Target: ParE-like toxin domain-containing protein, from Bacteria: MKLVFTEKFKKDYKKLSPAIQRQTDKKLKFFAEKPFHTSFRIKKMQSKVGIYEASINMQYRFLFQIDGSTCILLRIGKHNILEK

Starting design, a nanobody numbered sequentially along its chain: QVQLVESGGGLVQAGGSLRLSCAASGRNFSKYAMGWFRQAPGKEREFVAAITAIVGVTYYADSVKGRFTISRDNAKNTVYLQMNSLKPEDTAVYYCAAARRTSTNLRLPEVYDYWGQGTQVTVSS

Structure prediction before any mutation:
């Protein structure tokens, strides 16, 4: 699966600590290979049509959408912050 | 292990443009953060720009913001530095560098594991 990152995602990523950035990189590599692996705990966002949430760890999530064979990464952050 | 080869340097008039390329050989180019540094005679090596591995977040030295653009093409194992509105003070040897750890302070030369040989950029007035 091809990953494409929005400017909002890149801005969110810049704010993350180095440790969370490293975890994010590892998870995104794995996500590109096996995007629906159970460890991502993928959920459909009820408030936003066609947007999904996946887990980095217990506290951090990323939002994405699928466009054909491309995965568009929209946001990353703590779960409660992304709900706002 | 990665080998890095810069190209695209040369002589250009002030206000002109150059595009530097850095070709990486070896495995897993897409896993490395990439950086450009430069060194003028008698000066310390200075950070120019960096791009993270997976997400592709970019960082720039203040002296080049708005004029230089770093980009990468993982299919071609290449990182680029587009340099516009060049000034005589941009004259330096430009080095490409690769870091295995992308989520570190990429402005610091000591975090980079592999270095190219450099390419000369000369900006005449």
């Amino acid at each position: 699966m091809k990953l494409v990152f929005t400017e909002k995602f890149k801005k969110d990523y810049k704010k993350l600590s180095p440790a969370i950035q490293r975890q994010t990189d590892k998870k995104l590599k794995f996500f590109a290979e096996k995007p629906f692996h159970t460890s991502f705990r993928i959920k459909k966002m009820q408030s936003k049509v066609g947007i999904y949430e996946a887990s980095i760890n217990m506290q951090y999530r990323f939002l994405f959408q699928i466009d054909g064979s491309t995965c568009i990464l929209l946001r990353i952050g703590k779960h409660n912050i992304l709900e706002k | 292990q990665v080998q890095l080869v810069e190209s695209g340097g040369g002589l250009v008039q002030a206000g002109g443009s150059l595009r530097l390329s850095c070709a990486a050989s070896g495995r897993n180019f897409s896993k490395y953060a990439m950086g450009w540094f430069r060194q003028a005679p008698g000066k310390e090596r200075e950070f120019v720009a960096a791009i993270t591995a997976i997400v592709g977040v970019t960082y720039y030295a203040d002296s080049v913001k708005g004029r230089f653009t770093i980009s990468r093409d993982n299919a071609k194992n290449t990182v680029y530095l587009q340099m516009n509105s060049l000034k005589p003070e941009d004259t330096a040897v430009y080095y490409c560098a690769a870091a295995r750890r992308t989520s570190t302070n990429l402005r610091l030369p000591e975090v980079y594991d592999y270095w190219g040989q450099g390419t000369q950029v000369t900006v005449s007035s």

Both the structures and the verdicts on binding here, whether up, down or unchanged, come from computation, not from measurement.

## T58I and Y59I

This mutant changes T to I at position 58 and Y to I at position 59, neighbours in the binder's CDR2. Together the substitutions are predicted to be damaging. In the starting design, which is the first working design, the backbone of T58 hydrogen-bonds to the target's K14, and the Y59 side chain packs against the same lysine. The model gives no reliable placement for either isoleucine. One possible reason is that isoleucine lacks tyrosine's aromatic ring and hydroxyl, but the pair cannot be separated here. The working design stays as it is.

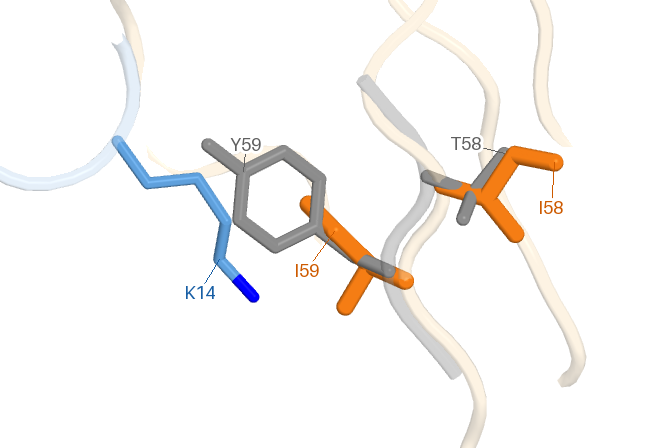
Close-up of T58I and Y59I near the target's K14, with the old side chains in gray, the new ones in orange and the target in blue. Only one of the repeated predictions is pictured each time, with dashes for its possible hydrogen bonds; the discussion ignores those that don't recur across predictions.

## N105R

N to R at position 105, in CDR3, is tolerated: computed binding stays about level. Neither the asparagine nor the arginine holds a lasting contact with the target, which fits a neutral result. The substitution adds a positive charge and a longer side chain, but at this point the model shows nothing for them to act on. The mutant is not carried forward.

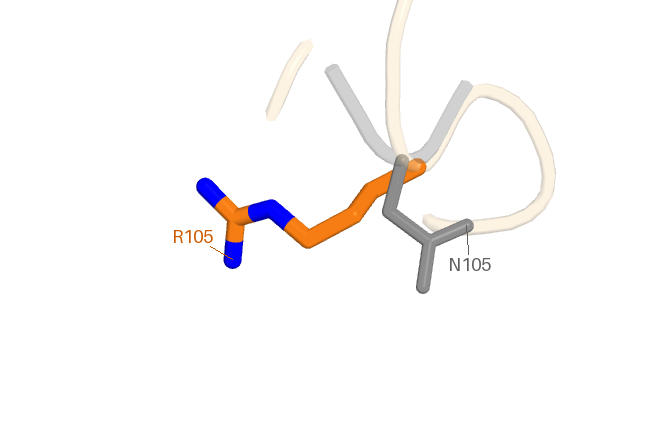
Close-up of N105R, with no target residue near enough to be drawn.

## I54Q

I to Q at position 54, in CDR2, makes the modelled interaction much weaker. The isoleucine packs against the target's D25 and L28, whereas the glutamine has no dependable modelled position. The likely reason is polarity: glutamine is a poor replacement for a greasy side chain resting on a leucine. The working design keeps I54.

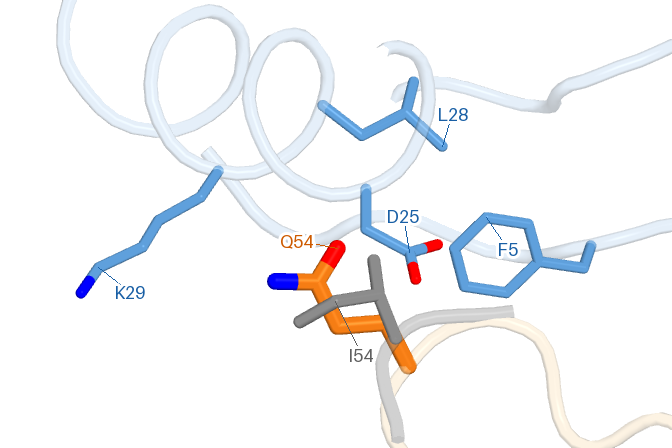
Close-up of I54Q with the target's F5, D25, L28 and K29.

## G56S and Y59F

Here G becomes S at position 56 and Y becomes F at position 59, both in CDR2. The mutant scores below the working design. Before the change, G56 only grazes the target's K10, while Y59 packs on K14. Afterwards neither new residue can be placed with confidence, so the contacts do not show what goes wrong. Phenylalanine keeps the aromatic ring and drops the hydroxyl, and serine adds a small polar group where there was none; either could matter. Neither substitution is kept.

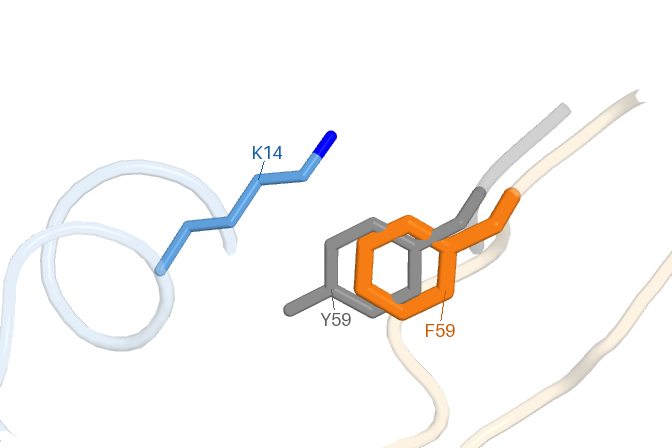
Close-up of Y59F, one of this mutant's two substitutions, beside the target's K14.

## V55I and T58I

V to I at position 55 is combined with T to I at position 58, again in CDR2, and computed binding goes down sharply. V55 sits among three aromatic residues of the target, F5, F9 and Y13, and T58 offers its backbone hydrogen bond to K14. The model is unsure where either isoleucine goes. Both replacements are bulkier than the originals, so crowding is a reasonable suspicion, though the mutant cannot say at which position. The working design is unchanged.

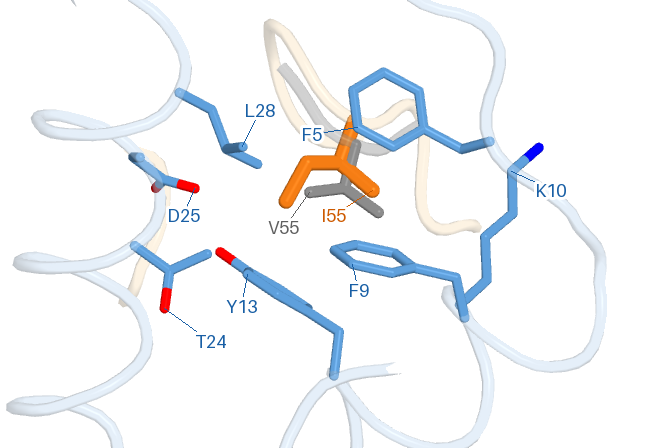
Close-up of V55I, one of the two substitutions, with the target's F5, F9, K10, Y13, T24, D25 and L28.

## K31S and V57A

This mutant pairs K to S at position 31, in CDR1, with V to A at position 57, in CDR2. The pair is predicted to be advantageous, and it becomes the new working design. K31 lies at the edge of the target's K29, two positive charges near each other; S31 instead forms a hydrogen bond with K29. At position 57, valine packs on K10, Y13 and K14, and the smaller alanine keeps Y13 and K14 but lets go of K10. Removing the like charge may help, but the two substitutions arrive together and the gain cannot be assigned to either.

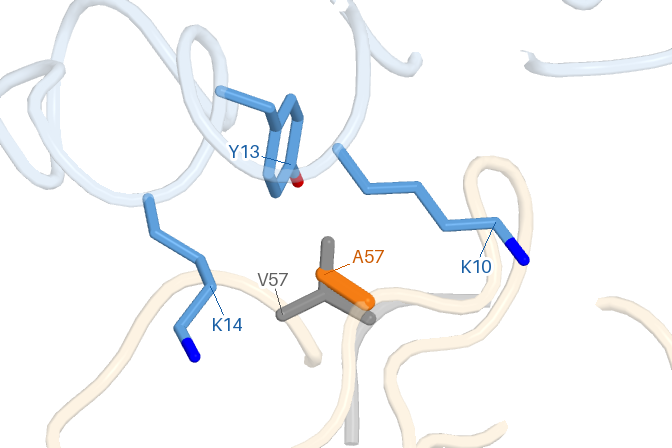
Close-up of V57A, one of the two substitutions, with the target's K10, Y13 and K14.

## N105R on the new background

N to R at position 105 is tried again, now alongside S31 and A57. This time it scores above the working design and is carried forward. The contacts do not explain why: as before, neither residue has a steady partner on the target. The same substitution made no clear difference on the starting background, so its predicted benefit seems to depend on context and deserves caution.

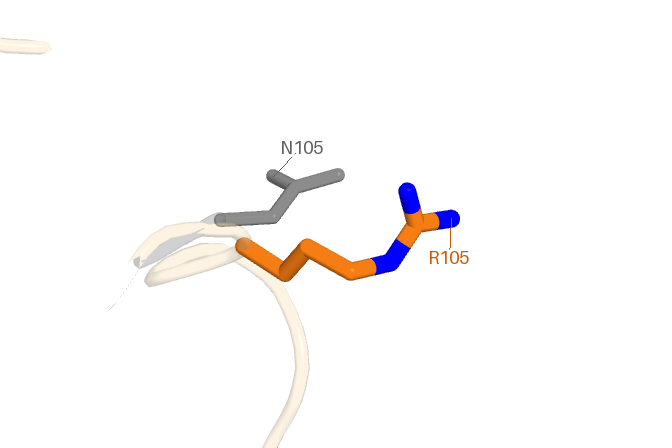
Close-up of N105R in the updated design, with no target residue near enough to be drawn.

## A57S

A to S at position 57 is a small change, a hydroxyl added to alanine, yet it is predicted to be severely damaging. A57 packs on the target's Y13 and K14. S57 keeps K14 and makes a hydrogen bond to the backbone of K10, but loses its packing on Y13. Elsewhere, T102 gains a hydrogen bond to D25. Two new hydrogen bonds therefore do not rescue the mutant. A plausible reading is that a polar group is unwelcome beside the tyrosine ring. Alanine stays.

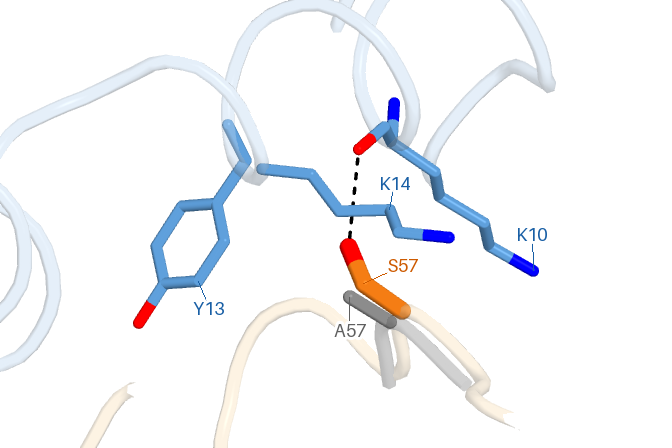
Close-up of A57S with the target's K10, Y13 and K14.

## T104N and L106V

T to N at position 104 and L to V at position 106 both fall in CDR3. Computed binding holds about steady. Residue 104 packs on the target's P18 before and after, and residue 106 has no lasting contact in either form. A few contacts appear nearby: T52 packs on Y13, T102 packs on Q21, and R101 comes close to R22, a pairing of like charges. With the direct contacts so little altered, a level result is unsurprising. Neither substitution is adopted.

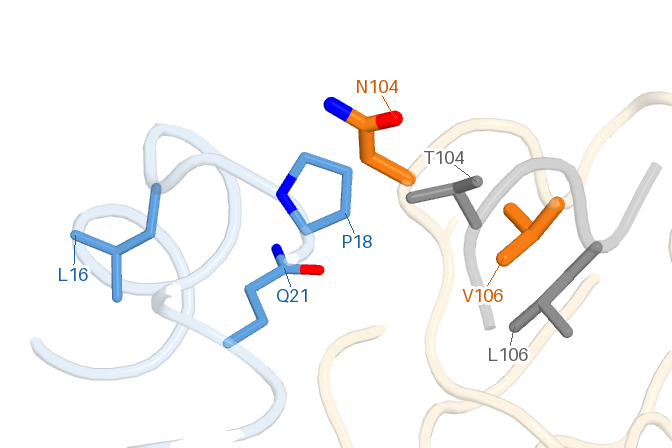
Close-up of T104N and L106V with the target's L16, P18 and Q21.

## V55W

V to W at position 55 greatly weakens the modelled interaction. In the working design V55 packs on F5, F9, K10 and Y13 of the target. Tryptophan is aromatic and might be expected to suit such company, but the model finds no trustworthy position for it. Size is the likely obstacle, since tryptophan is far larger than valine. V55 is retained.

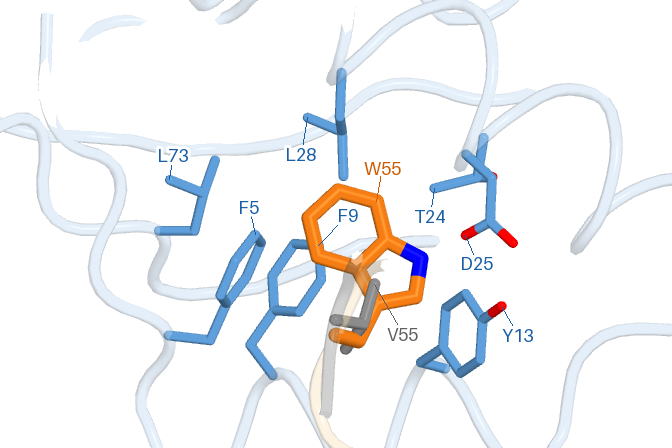
Close-up of V55W, the variant laid onto the earlier design's pose, with the target's F5, F9, Y13, T24, D25, L28 and L73.

## T104G

T to G at position 104 brings a large rise in computed binding, and the mutant becomes the working design. The threonine packs on P18; glycine, with no side chain to offer, gives that up and only skims Q21. The gains are in its neighbours: T102 now packs on the target's D25 and hydrogen-bonds to it, and S103 hydrogen-bonds to D25 as well. V55 loses its contact with K10. Perhaps the smaller residue leaves the loop room to settle against D25, which would be worth more than the lost touch on P18.

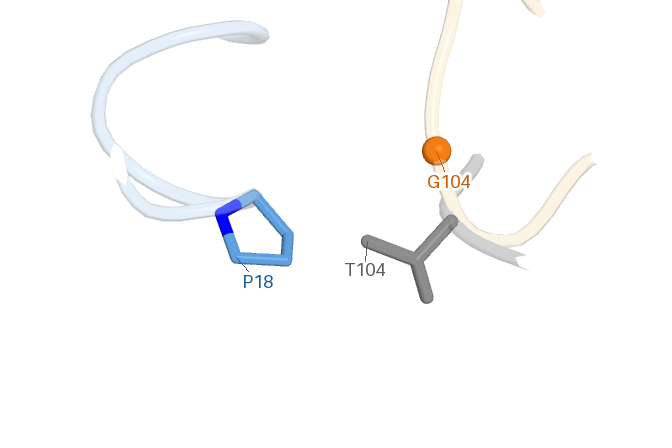
Close-up of T104G with the target's P18.

## Y59R

Y to R at position 59 scores below the working design. Y59 now packs on the target's K14 and also hydrogen-bonds to Q21. R59 keeps only a hydrogen bond to the backbone of K14, although V55 regains its packing on K10. Placing a positive arginine beside a positive lysine is a probable part of the cost, along with the lost tyrosine contacts. The tyrosine remains.

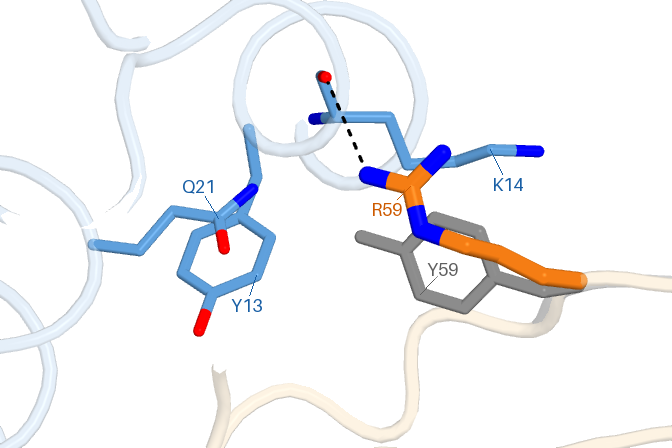
Close-up of Y59R with the target's Y13, K14 and Q21.

## T102V

T to V at position 102, in CDR3, is predicted to be highly damaging. T102 packs on D25 and hydrogen-bonds to it. V102 packs on Q21 and R22 instead, and S103 loses its own hydrogen bond to D25; V55 picks up K10. Valine is close to threonine in size but has no hydroxyl, so the loss of polarity facing a charged aspartate is the likely cause. The working design keeps T102.

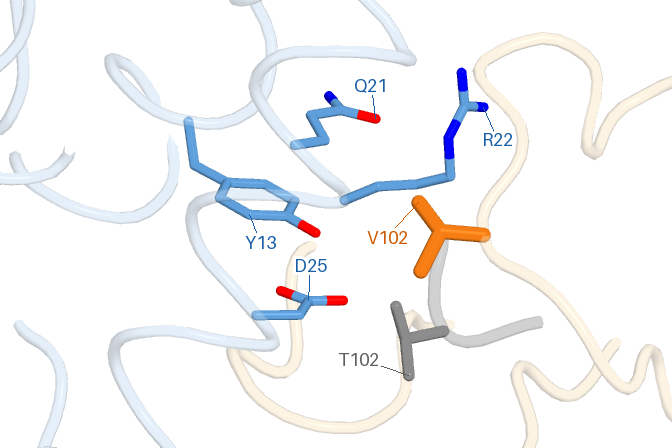
Close-up of T102V, the old binder laid onto the new pose, with the target's Y13, Q21, R22 and D25.

## S103N

With S to N at position 103, the next residue along CDR3, computed binding falls a long way. S103 hydrogen-bonds to the target's D25, while N103 packs on P18. T102 also stops packing on D25, and V55 gains K10. Asparagine is polar too, so lack of polarity is a poor explanation; its greater bulk, pushing the loop away from D25, is a better candidate. Serine is kept.

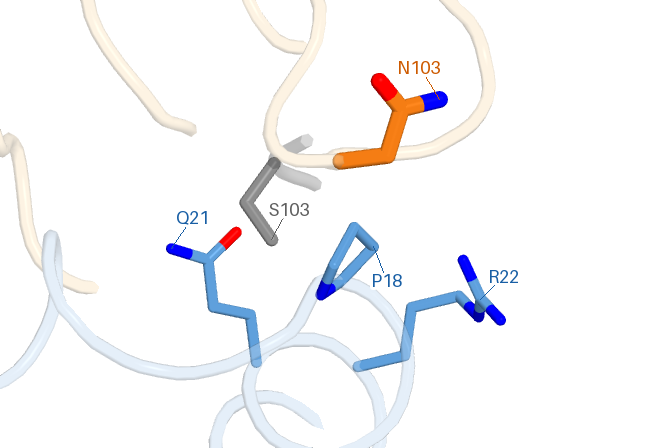
Close-up of S103N, the old binder laid onto the new pose, with the target's P18, Q21 and R22.

## S103A

S to A at the same position leaves predicted binding about where it was. A103 cannot make the serine's hydrogen bond to D25 and makes only light contact with Y13, Q21, R22 and D25. That bond therefore seems to contribute little by itself. Set beside S103N, the result suggests that a small residue matters more here than a polar one. The working design still carries S103.

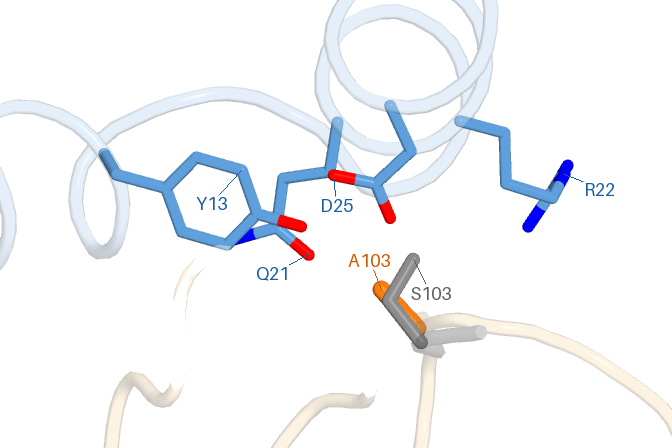
Close-up of S103A with the target's Y13, Q21, R22 and D25.

## Y59F

Y to F at position 59, this time alone, is predicted to be damaging. F59 still packs on K14, so the ring's contact survives, but the hydrogen bond to Q21 disappears. Since the two residues differ only by a hydroxyl, that group is the likely source of the loss. Y59 stays in the working design.

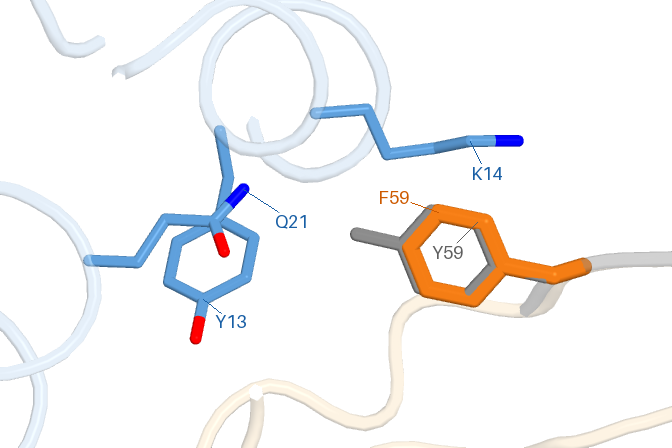
Close-up of Y59F with the target's Y13, K14 and Q21.

## V55I

V to I at position 55, now without a partner substitution, also lowers computed binding. I55 keeps all three of the valine's aromatic neighbours, F5, F9 and Y13. The visible cost is next door, where I54 loses its packing on L28 and K29. The slightly larger side chain may be displacing I54. Valine is retained.

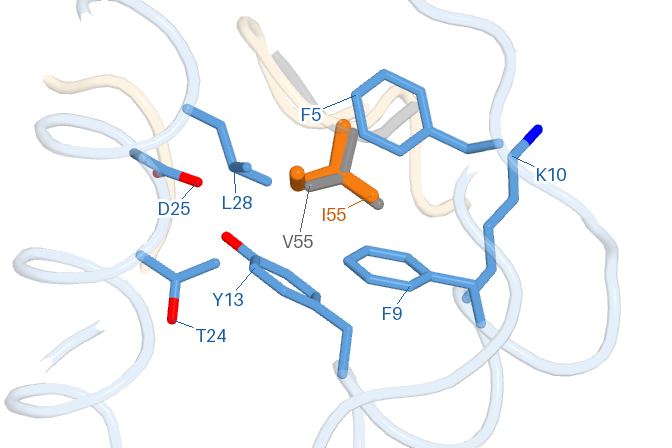
Close-up of V55I with the target's F5, F9, K10, Y13, T24, D25 and L28.

## The final design

The best design overall is the one that carries K31S, V57A, N105R and T104G, and it is predicted to bind far better than the start.

Final design: QVQLVESGGGLVQAGGSLRLSCAASGRNFSSYAMGWFRQAPGKEREFVAAITAIVGATYYADSVKGRFTISRDNAKNTVYLQMNSLKPEDTAVYYCAAARRTSGRLRLPEVYDYWGQGTQVTVSS

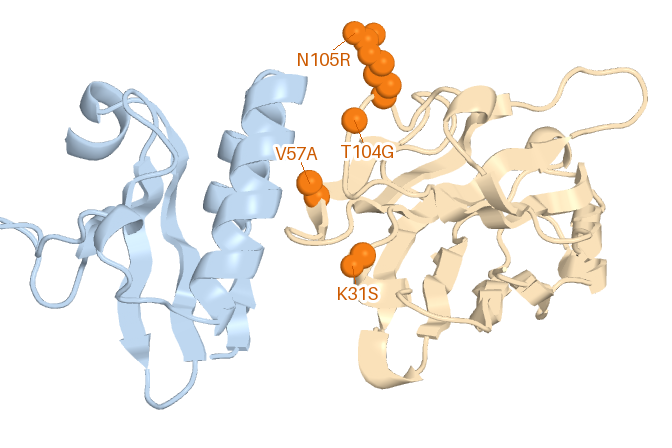
The whole final complex, with the target in pale blue, the binder in pale orange and the side chains that differ from the start as orange spheres.

## What this target wants from a binder

The predictions favor a binder that lays CDR2 and CDR3 along a mostly helical face of the target, with F5 contributed by a strand. Greasy side chains of limited size serve the middle of it. Position 54 favors isoleucine, packed on D25, L28 and K29, and polar glutamine does badly there. Position 55 favors valine among F5, F9 and Y13: isoleucine is worse and tryptophan much worse, so filling this pocket with more bulk is best avoided.

Position 57 appears to want something small and nonpolar against Y13 and K14. Alanine is far better than serine, though its advantage over valine was seen only together with K31S. Position 59 favors tyrosine, whose ring packs on K14 and whose hydroxyl seems to matter for the contact with Q21; phenylalanine and arginine both fall short. At position 58 the backbone bonds to K14, and isoleucine appeared only in losing pairs, so its own effect is unknown.

In CDR3, the useful anchor is D25. Threonine at 102 suits it, and valine does not. Position 103 should stay small: serine and alanine come out level, while asparagine is much worse. Glycine at 104 is strongly favored, apparently because of what it allows its neighbours to do.

The target's face is rich in lysine and arginine, so extra positive charge in direct contact is a risk, as Y59R suggests. N105R is no exception to that, because it touches nothing steadily; its benefit appears on only one of two backgrounds and remains unexplained. A new hydrogen bond is also no guarantee of a gain, as A57S shows: what it displaces counts too.